# Editing a minibinder against hydroxyacylglutathione hydrolase

Target, hydroxyacylglutathione hydrolase from Oscillospiraceae (possibly one domain of it): MHIQYLRVGRLETNCYIVCNDETKRCAVIDPGADAARIIDAVRRSGCAPDMILLTHGHFDHIGAVRELLAEFGCKLAAPKAELDFLNNPHRNLHSSMSGEDFVPFAPDILFEDGDTVEAAGLSFKALHTPGHTPGSSCLLCDDVLFTGDTLFAGSAGRTDFPGGDPAAMRASLRKLAMLAGNYQVLPGHGPFSTLEKERVENPYLEGAADA

Starting minibinder, 70 residues: MLEFESLKELKEYVEEKGLKFSIVLVKKSGLAIVFFMDKDGEVIGASLFYKDMYKELKEYAKKNKEKPLF

Here is the predicted structure of the unmutated complex.
């Protein structure tokens, strides 16, 4: 397995292309914008796109979904608890950031906490981590944790937009801190990290594993 | 999108309308996004700022920030 990423759109969202070298298939996580760049990167990878997976439904994580589905003909997996946001351009903030009409789309797979989504011959375990949005989720694959906008290097997702919940975020960050072992942290924005570094250094996780 | 030439002007607008606002900063592009929220917490609009307004909003966010950027 190898992972490529692109910073896409005005908010520089990390879009991940997770390639399985054995199957020559890939999964795309949070295609927030710049569909042509993402399509080109997938084509150049030599891997056939199998699934799009979403961590949450804000506009900057979903903006290229429709174009990619049309181009690839693949399936879409999203958090069940995020369904309200995916097709609500007011709540997903599309209407605040774009002059273009929002065109709805529907997931093929709705996942909940503890579910495993099989894609590209890889197993993605879903962890429900609400706080940034009601359906915000992390995806665990091998030793890699895709944290969306829940956990960042040295920070955490904000909770002041509609559907945000500071208490839920604190509980979700504790849940991540309590995971057994160490993981590469691949967030929705900003630089990469490790879960062990974040347990030790992140002020939003300070003391969380001791509880 | 609403346009403002200074942070003072923006703050006067939100006070007059009974609004709140939230700032998102994108450092590499020098972009500040201000989301306007009503008293019920619903987002009713956004404005994009670069250059001098970005610098003003960045300094304001640092002085008053308790919130993550994303």
């Amino acid at each position: 397995m190898h992972i490529q990423y692109l910073r896409v759109g005005r908010l520089e969202t990390n879009c991940y292309i997770v390639c399985n070298d054995e199957t020559k298939r890939c999964a795309v996580i949070d295609p927030g914008a710049d569909a042509a760049r993402i399509i080109d990167a997938v084509r150049r990878s030599g891997c056939a796109p199998d699934m799009i997976l979403l961590t949450h439904g804000h506009f900057d994580h979903i903006g290229a979904v429709r174009e990619l589905l049309a181009e690839f003909g693949c399936k879409l997996a999203a958090p069940k608890a995020e369904l309200d946001f995916l097709n609500n351009p007011h709540r997903n903030l599309h209407s605040s950031m774009s002059g273009e009409d929002f065109v709805p789309f529907a997931p093929d797979i709705l996942f909940e906490d503890g579910d495993t989504v099989e894609a590209a011959g890889l197993s993605f375990k879903a962890l429900h981590t609400p706080g940034h949005t009601p359906g915000s989720s992390c995806l665990l694959c091998d030793d890699v944790l895709f944290t969306g906008d829940t956990l960042f290097a040295g920070s955490a997702g904000r909770t002041d937009f509609p559907g945000g919940d500071p208490a839920a975020m604190r509980a979700s960050l504790r849940k991540l801190a309590m995971l057994a072992g160490n993981y590469q942290v691949l967030p929705g924005h900003g630089p990469f990290s490790t879960l062990e570094k974040e347990r030790v250094e992140n002020p939003y996780l300070e003391g969380a594993a001791d509880a | 999108m609403l346009e403002f030439e200074s942070l003072k002007e923006l703050k006067e607008y939100v006070e007059e309308k009974g609004l709140k606002f939230s700032i998102v900063l994108v450092k590499k592009s020098g972009l500040a996004i201000v989301f306007f929220m009503d008293k019920d917490g619903e987002v009713i609009g956004a404005s994009l700022f670069y250059k001098d307004m970005y610098k003003e909003l960045k300094e304001y966010a640092k002085k008053n920030k308790e919130k993550p950027l994303f």

The site consists mostly of target loops. The binder's strands lay V24, V26, I33, F35 and L48 across a largely nonpolar surface that includes target L11, L93, M97 and F161. Its C-terminal tail runs past target R158 toward F152 and H189, and target R7, E12, R91 and D160 supply nearby charges.

All structures and binding effects here are computed, and none has been measured. Each step edits the parent sequence, meaning the best design so far.

## The first strand and the periphery

Step 1. Status of I23->V, G45->A and K63->E: predicted affinity diminished versus the parent sequence. Binder position 23, on the first strand, keeps its backbone hydrogen bond to target R158. Position 45 still only grazes target S96, and helix position 63 has no lasting contact. Elsewhere, binder P68 and F70 lose backbone hydrogen bonds to target R158, and binder F35 leaves target S96. The cost appears indirect and cannot be assigned to one edit.

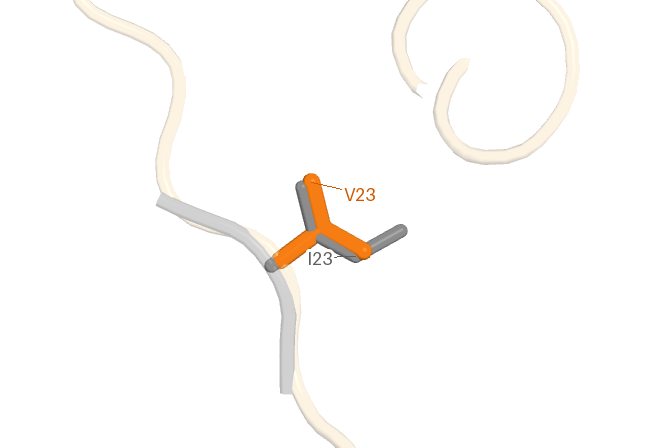
The I23->V edit, old side chain gray and new orange; target residues, blue in close-ups, are too distant to appear here. Here and below, any dashes link polar atoms that lie close in one sampled model; some don't hold up in repeat predictions, and the text doesn't count them.

Step 2. For the S22->R variant, predicted affinity relative to the parent sequence falls sharply. The first-strand serine hydrogen-bonds to target D160. Arginine might seem a natural partner for that acid, but the variant cannot be placed reliably on the target. The long side chain may not fit where serine does.

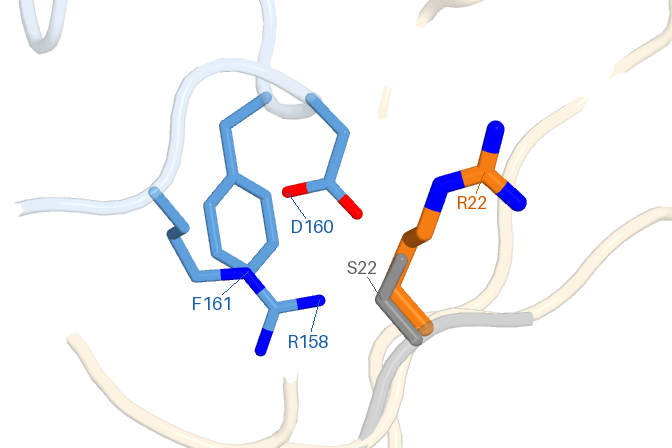
S22->R with target R158, D160 and F161.

Step 3. In comparison to the parent sequence, the binder carrying M1->F shows essentially no change in predicted affinity. The N-terminal methionine brushes target S96, whereas phenylalanine rests against target M97. This contact at the chain's end seems to add little, and M1 stays.

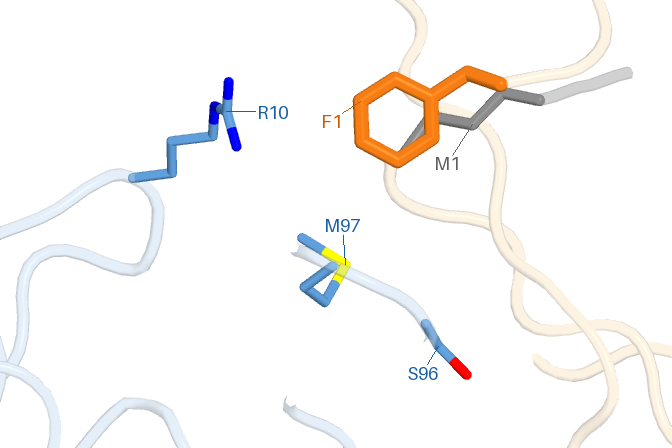
M1->F with target R10, S96 and M97.

## The central sheet and the tail

Step 4. Taken together, F35->R, G41->L and K67->H send predicted binding steeply downward. In the parent, second-strand F35 lies against target L93, S96, M97 and F161, loop residue G41 skims target P162, and tail residue K67 forms a salt bridge with target D160. The variant has no trustworthy bound model. Burying a charge in the nonpolar patch is a plausible cause, though the other edits may contribute.

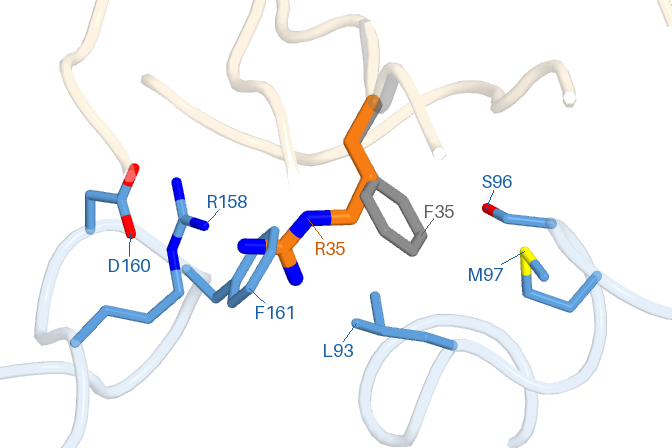
F35->R, overlaid on the earlier design's pose, with target L93, S96, M97, R158, D160 and F161.

Step 5. I33->F leaves the design a much weaker binder in the prediction. On the second strand, isoleucine contacts target L11 and M97, and phenylalanine also reaches target R10. New hydrogen bonds appear elsewhere, but binder F35, L48 and P68 lose their packing with target S96, M97 and A156, respectively. The larger ring probably disturbs how the sheet sits.

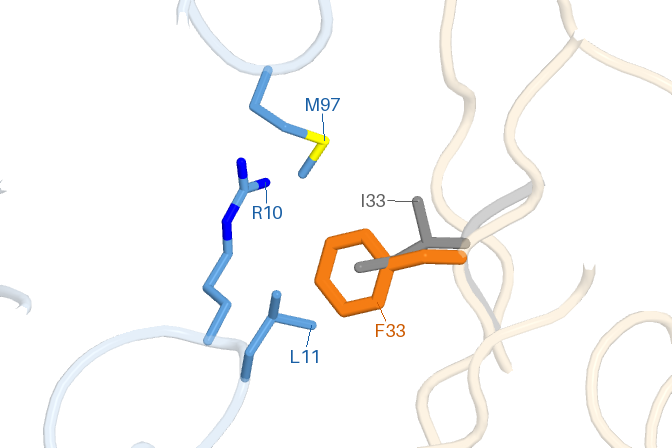
I33->F with target R10, L11 and M97.

Step 6. Status of K20->T, K51->G and F70->M: predicted affinity improved over the parent sequence. Binder positions 20 and 51 have no persistent contact before or after. Terminal F70 lies against target L11, F152 and H189, while M70 lies against target L11, H58 and F161. It keeps the backbone pairing with target R158 and adds a backbone hydrogen bond to target H132. Binder K67 also takes over from P68 in engaging target G157 and the backbone hydrogen bond to R158.

Flexible methionine may let the tail settle better, although its effect is not isolated. All three edits enter the parent sequence.

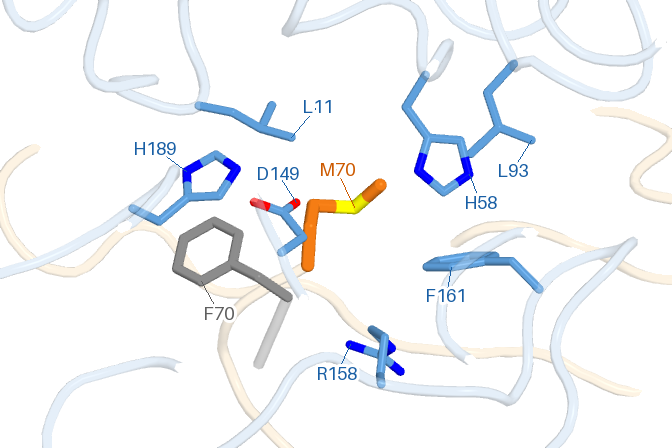
F70->M with target L11, H58, L93, D149, R158, F161 and H189.

Step 7. For the I33->Y, F35->Y and L48->K variant, computed affinity falls far below that of the parent sequence. Each original side chain touches target M97, with third-strand L48 also against target R10. No dependable placement emerges for the variant. Hydroxyls and a charge likely suit this nonpolar surface poorly, and a ring at position 33 is already unfavorable in step 5.

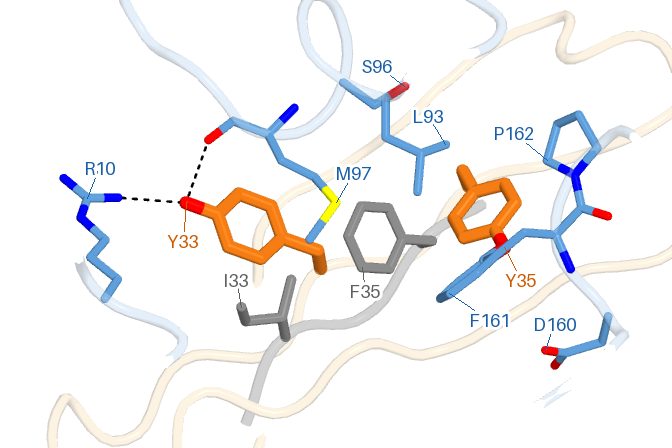
F35->Y and I33->Y with target residues including R10, L93, M97 and F161.

Step 8. In comparison to the parent sequence, the binder carrying V24->T, K67->A and L69->I shows a large loss of predicted affinity. Position 24 trades packing against target F161 for a hydrogen bond to target R158. A67 gives up lysine's contacts with target G157, R158 and Y204, and I69 leaves target F152 and H189, only grazing A156. Binder M70 also loses target H58 and H132, and binder E66 its salt bridge with target R158. New hydrogen bonds apparently cannot offset lost packing and a loosened tail.

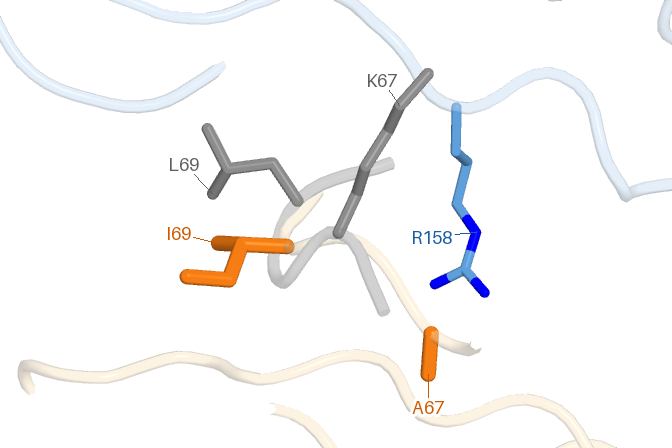
K67->A and L69->I with target R158, the old binder superimposed on the new pose.

Step 9. With S29->G, K67->Q and L69->M, predicted binding moves in neither direction. Loop position 29 loses only a marginal touch on target E12. Q67 preserves lysine's contacts and adds a hydrogen bond to the backbone of target A156, while M69 covers target F152 and H189 as leucine does. These tail replacements seem to do the same jobs as the originals. The parent sequence stays.

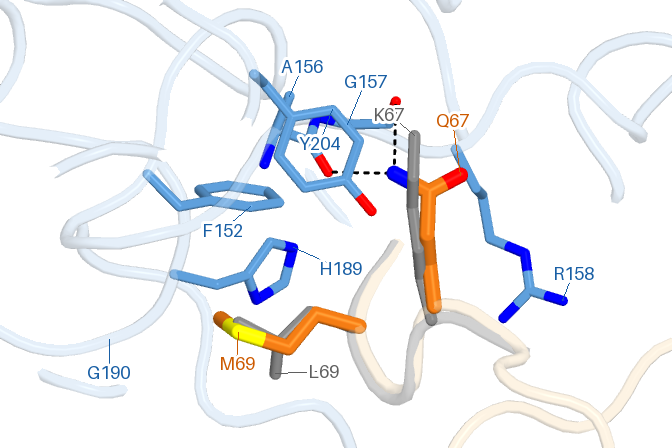
K67->Q and L69->M with target residues including F152, A156, G157, R158, H189 and Y204.

## The flanking loops and outer helix

Step 10. K28->R leaves the design a stronger predicted binder. Lysine in this loop rests against target E12, near the like charge of target R7. Arginine forms a salt bridge with E12 and packs against R7, though the like charges remain close and binder V26 loses contact with target L11. Its broad guanidinium group probably reaches the acid more effectively. R28 is carried forward.

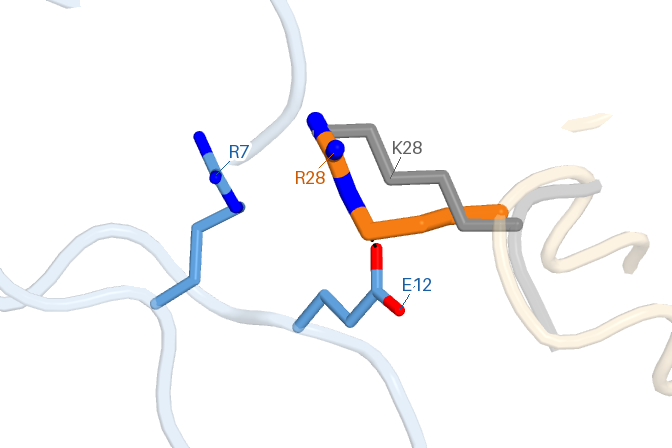
K28->R with target R7 and E12.

Step 11. Status of V43->Y: predicted affinity greatly diminished versus the parent sequence. The loop valine sits against target L93 and P162. Tyrosine keeps both and extends to target F161, which binder M37 no longer touches. The ring may crowd its neighbor, although this exchange hardly explains so large a loss.

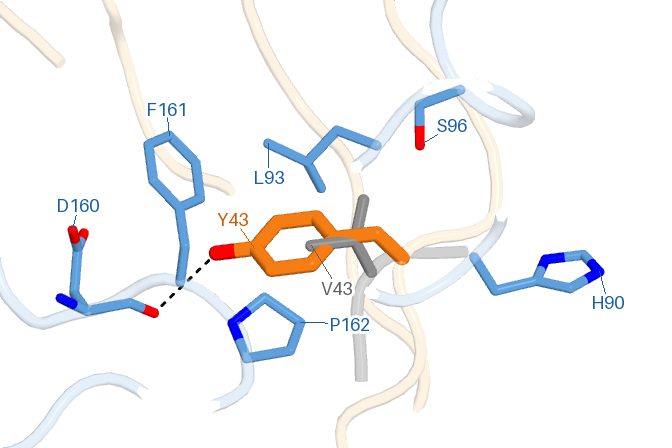
V43->Y with target H90, L93, S96, D160, F161 and P162.

Step 12. For the I23->V, M37->I and E66->R variant, modelled affinity relative to the parent sequence falls. V23 retains the backbone hydrogen bond to target R158, but second-strand I37 loses methionine's contact with target F161. Reversing the charge at tail position 66 removes a salt bridge with target R158, and binder K67 loses hydrogen bonds as P68 moves against the target. Either direct loss could matter, as could V23, which also appears in step 1.

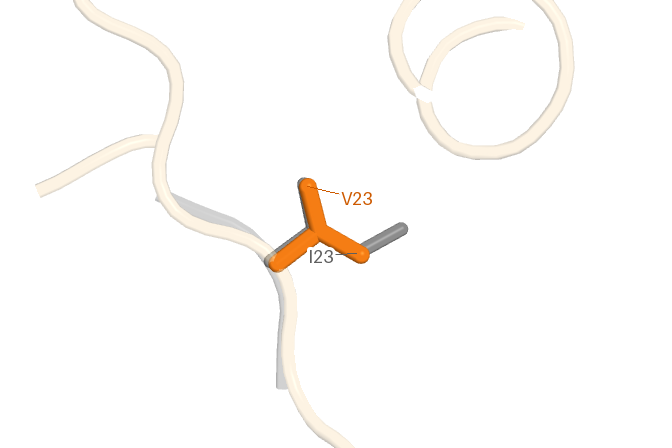
I23->V, with no target residue near enough to draw.

Step 13. In comparison to the parent sequence, the binder carrying K17->N shows about the same expected affinity. This position in the first helix makes no sustained target contact with either side chain. Binder L69 gains a backbone hydrogen bond to target R158 without evident benefit, and the edit is not kept.

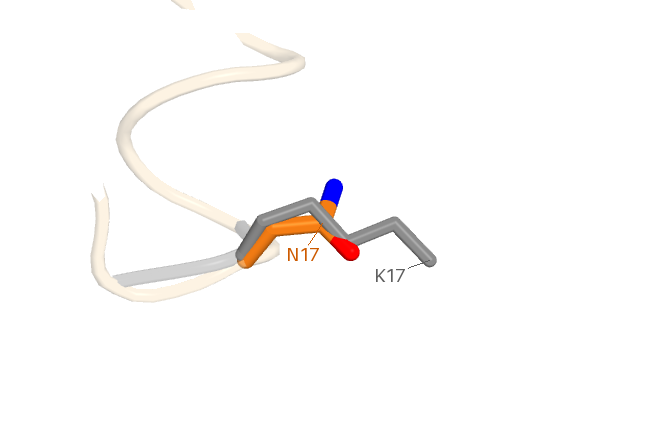
K17->N, with no target residue within drawing range.

## The tail, the sheet face and their charged borders

Step 14. With K67->E, predicted binding holds level. Lysine hydrogen-bonds to the backbone of target G157 and lies along target R158 and Y204. Glutamate instead hydrogen-bonds to target S155 and Y204, keeping the backbone bond to R158. Tolerance of this reversal suggests that positive charge is not essential here. The parent sequence is unchanged.

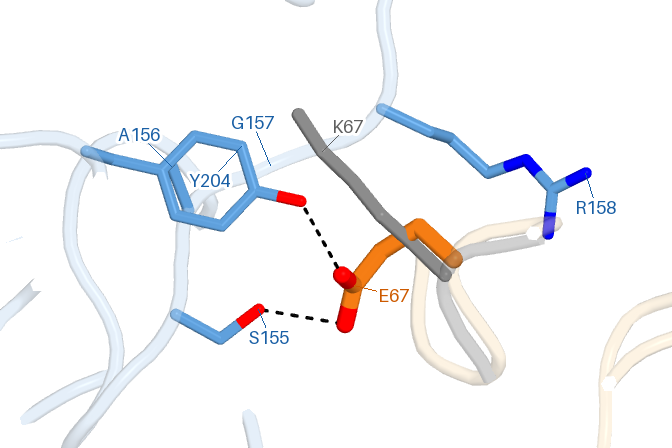
K67->E with target S155, A156, G157, R158 and Y204.

Step 15. I33->V, M37->K and K67->L leave the design a stronger binder by prediction. The smaller V33 keeps target M97 but releases target L11, which binder V26 regains. K37 exchanges packing against target F161 for a salt bridge with target D160 and a hydrogen bond to its backbone. L67 loses the bond to target G157, yet retains the backbone bond to target R158 and packing with R158 and Y204.

The new charge pair is an appealing explanation, but no variant tests it alone. All three edits are carried forward.

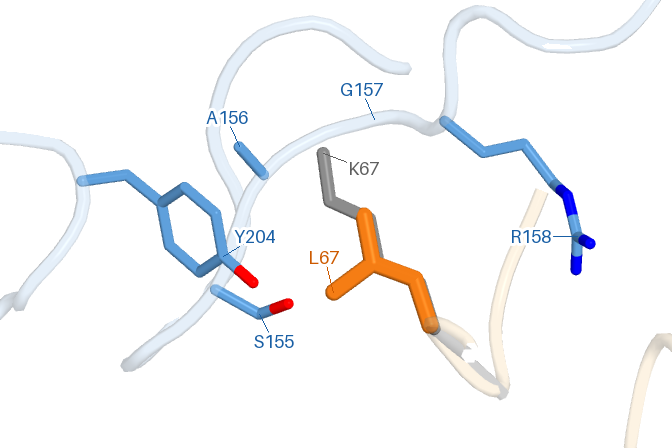
K67->L with target S155, A156, G157, R158 and Y204.

Step 16. Status of A46->L: computed affinity diminished versus the parent sequence. Third-strand alanine fits against target S96. Leucine also reaches target M97, but binder V33, F35 and L48 all lose that methionine. The added bulk seems to gain its contact at the expense of its neighbors.

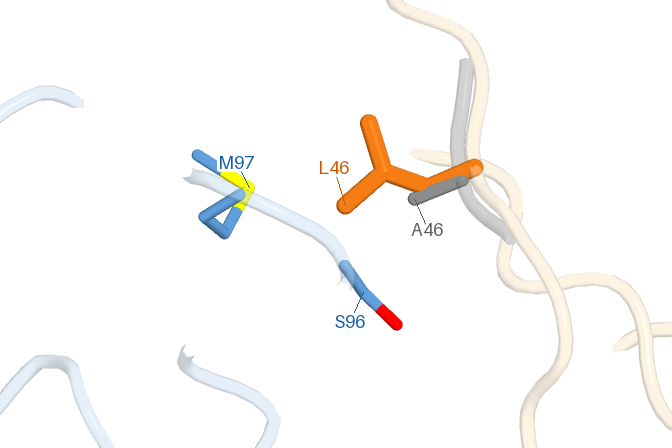
A46->L with target S96 and M97.

Step 17. For the R28->E, K37->M and E42->A variant, predicted affinity relative to the parent sequence falls. E28 pairs with target R7 but now faces the like charge of target E12. M37 loses the salt bridge to target D160, and loop residue A42 loses the one to target R91. Poorer charge matching likely explains the decline, though each edit's share is unknown. None is kept.

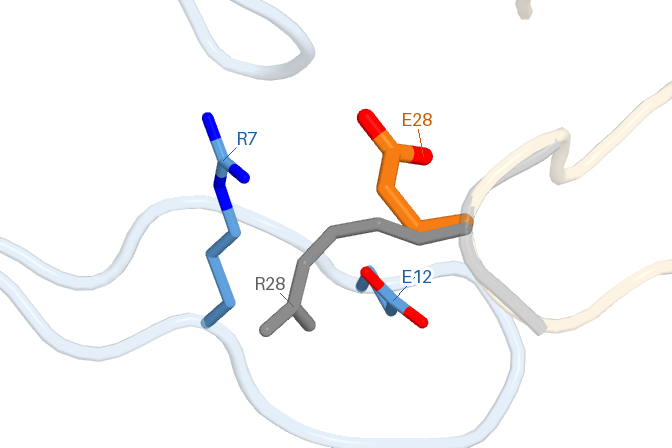
R28->E with target R7 and E12.

## The whole interface

The best design comes from step 15 and is predicted to bind far better than the start. It carries K20->T, K28->R, I33->V, M37->K, K51->G, K67->L and F70->M.

Final sequence: MLEFESLKELKEYVEEKGLTFSIVLVKRSGLAVVFFKDKDGEVIGASLFYGDMYKELKEYAKKNKELPLM

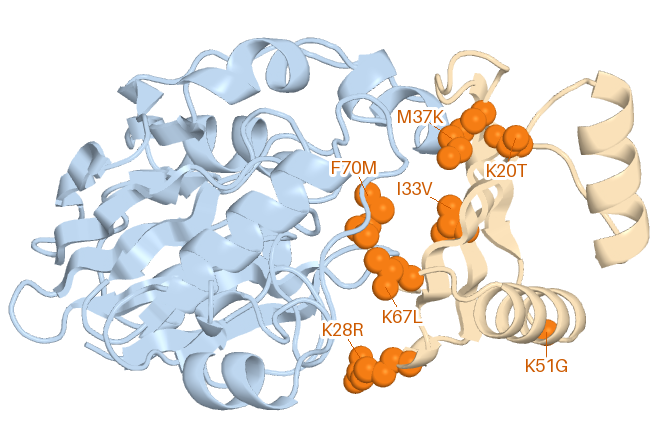
The final complex, target pale blue and binder pale orange, with side chains that differ from the start as orange spheres.

The predictions favor a closely fitted nonpolar face over target L11, L93, M97 and F161. Binder F35 supplies the aromatic ring, surrounded by aliphatic V24, V26, V33, V43, A46 and L48. Extra bulk at 33, 43 or 46 lowers predicted affinity even when it adds contacts. Polar replacements at 24, 35 and 48 also look unfavorable, though they occur only alongside other edits.

Around that face, the favored design matches the target's charges: binder R28 with target E12, binder K37 with target D160, binder E42 with target R91, and binder E66 with target R158. Only R28 is supported by a single edit. At binder position 22, the small hydrogen-bonding serine is strongly preferred to arginine.

In the tail, the predictions favor preserving backbone hydrogen bonds to target R158. Binder position 67 accepts lysine, glutamine, glutamate or leucine, while the combinations containing alanine or histidine fare poorly. Leucine or methionine at 69 covers target F152 and H189, and the best design ends in a flexible methionine reaching target L11, H58 and F161. The changes to avoid are those that crowd the sheet, break the surrounding charge pairs or pull this tail away from the target.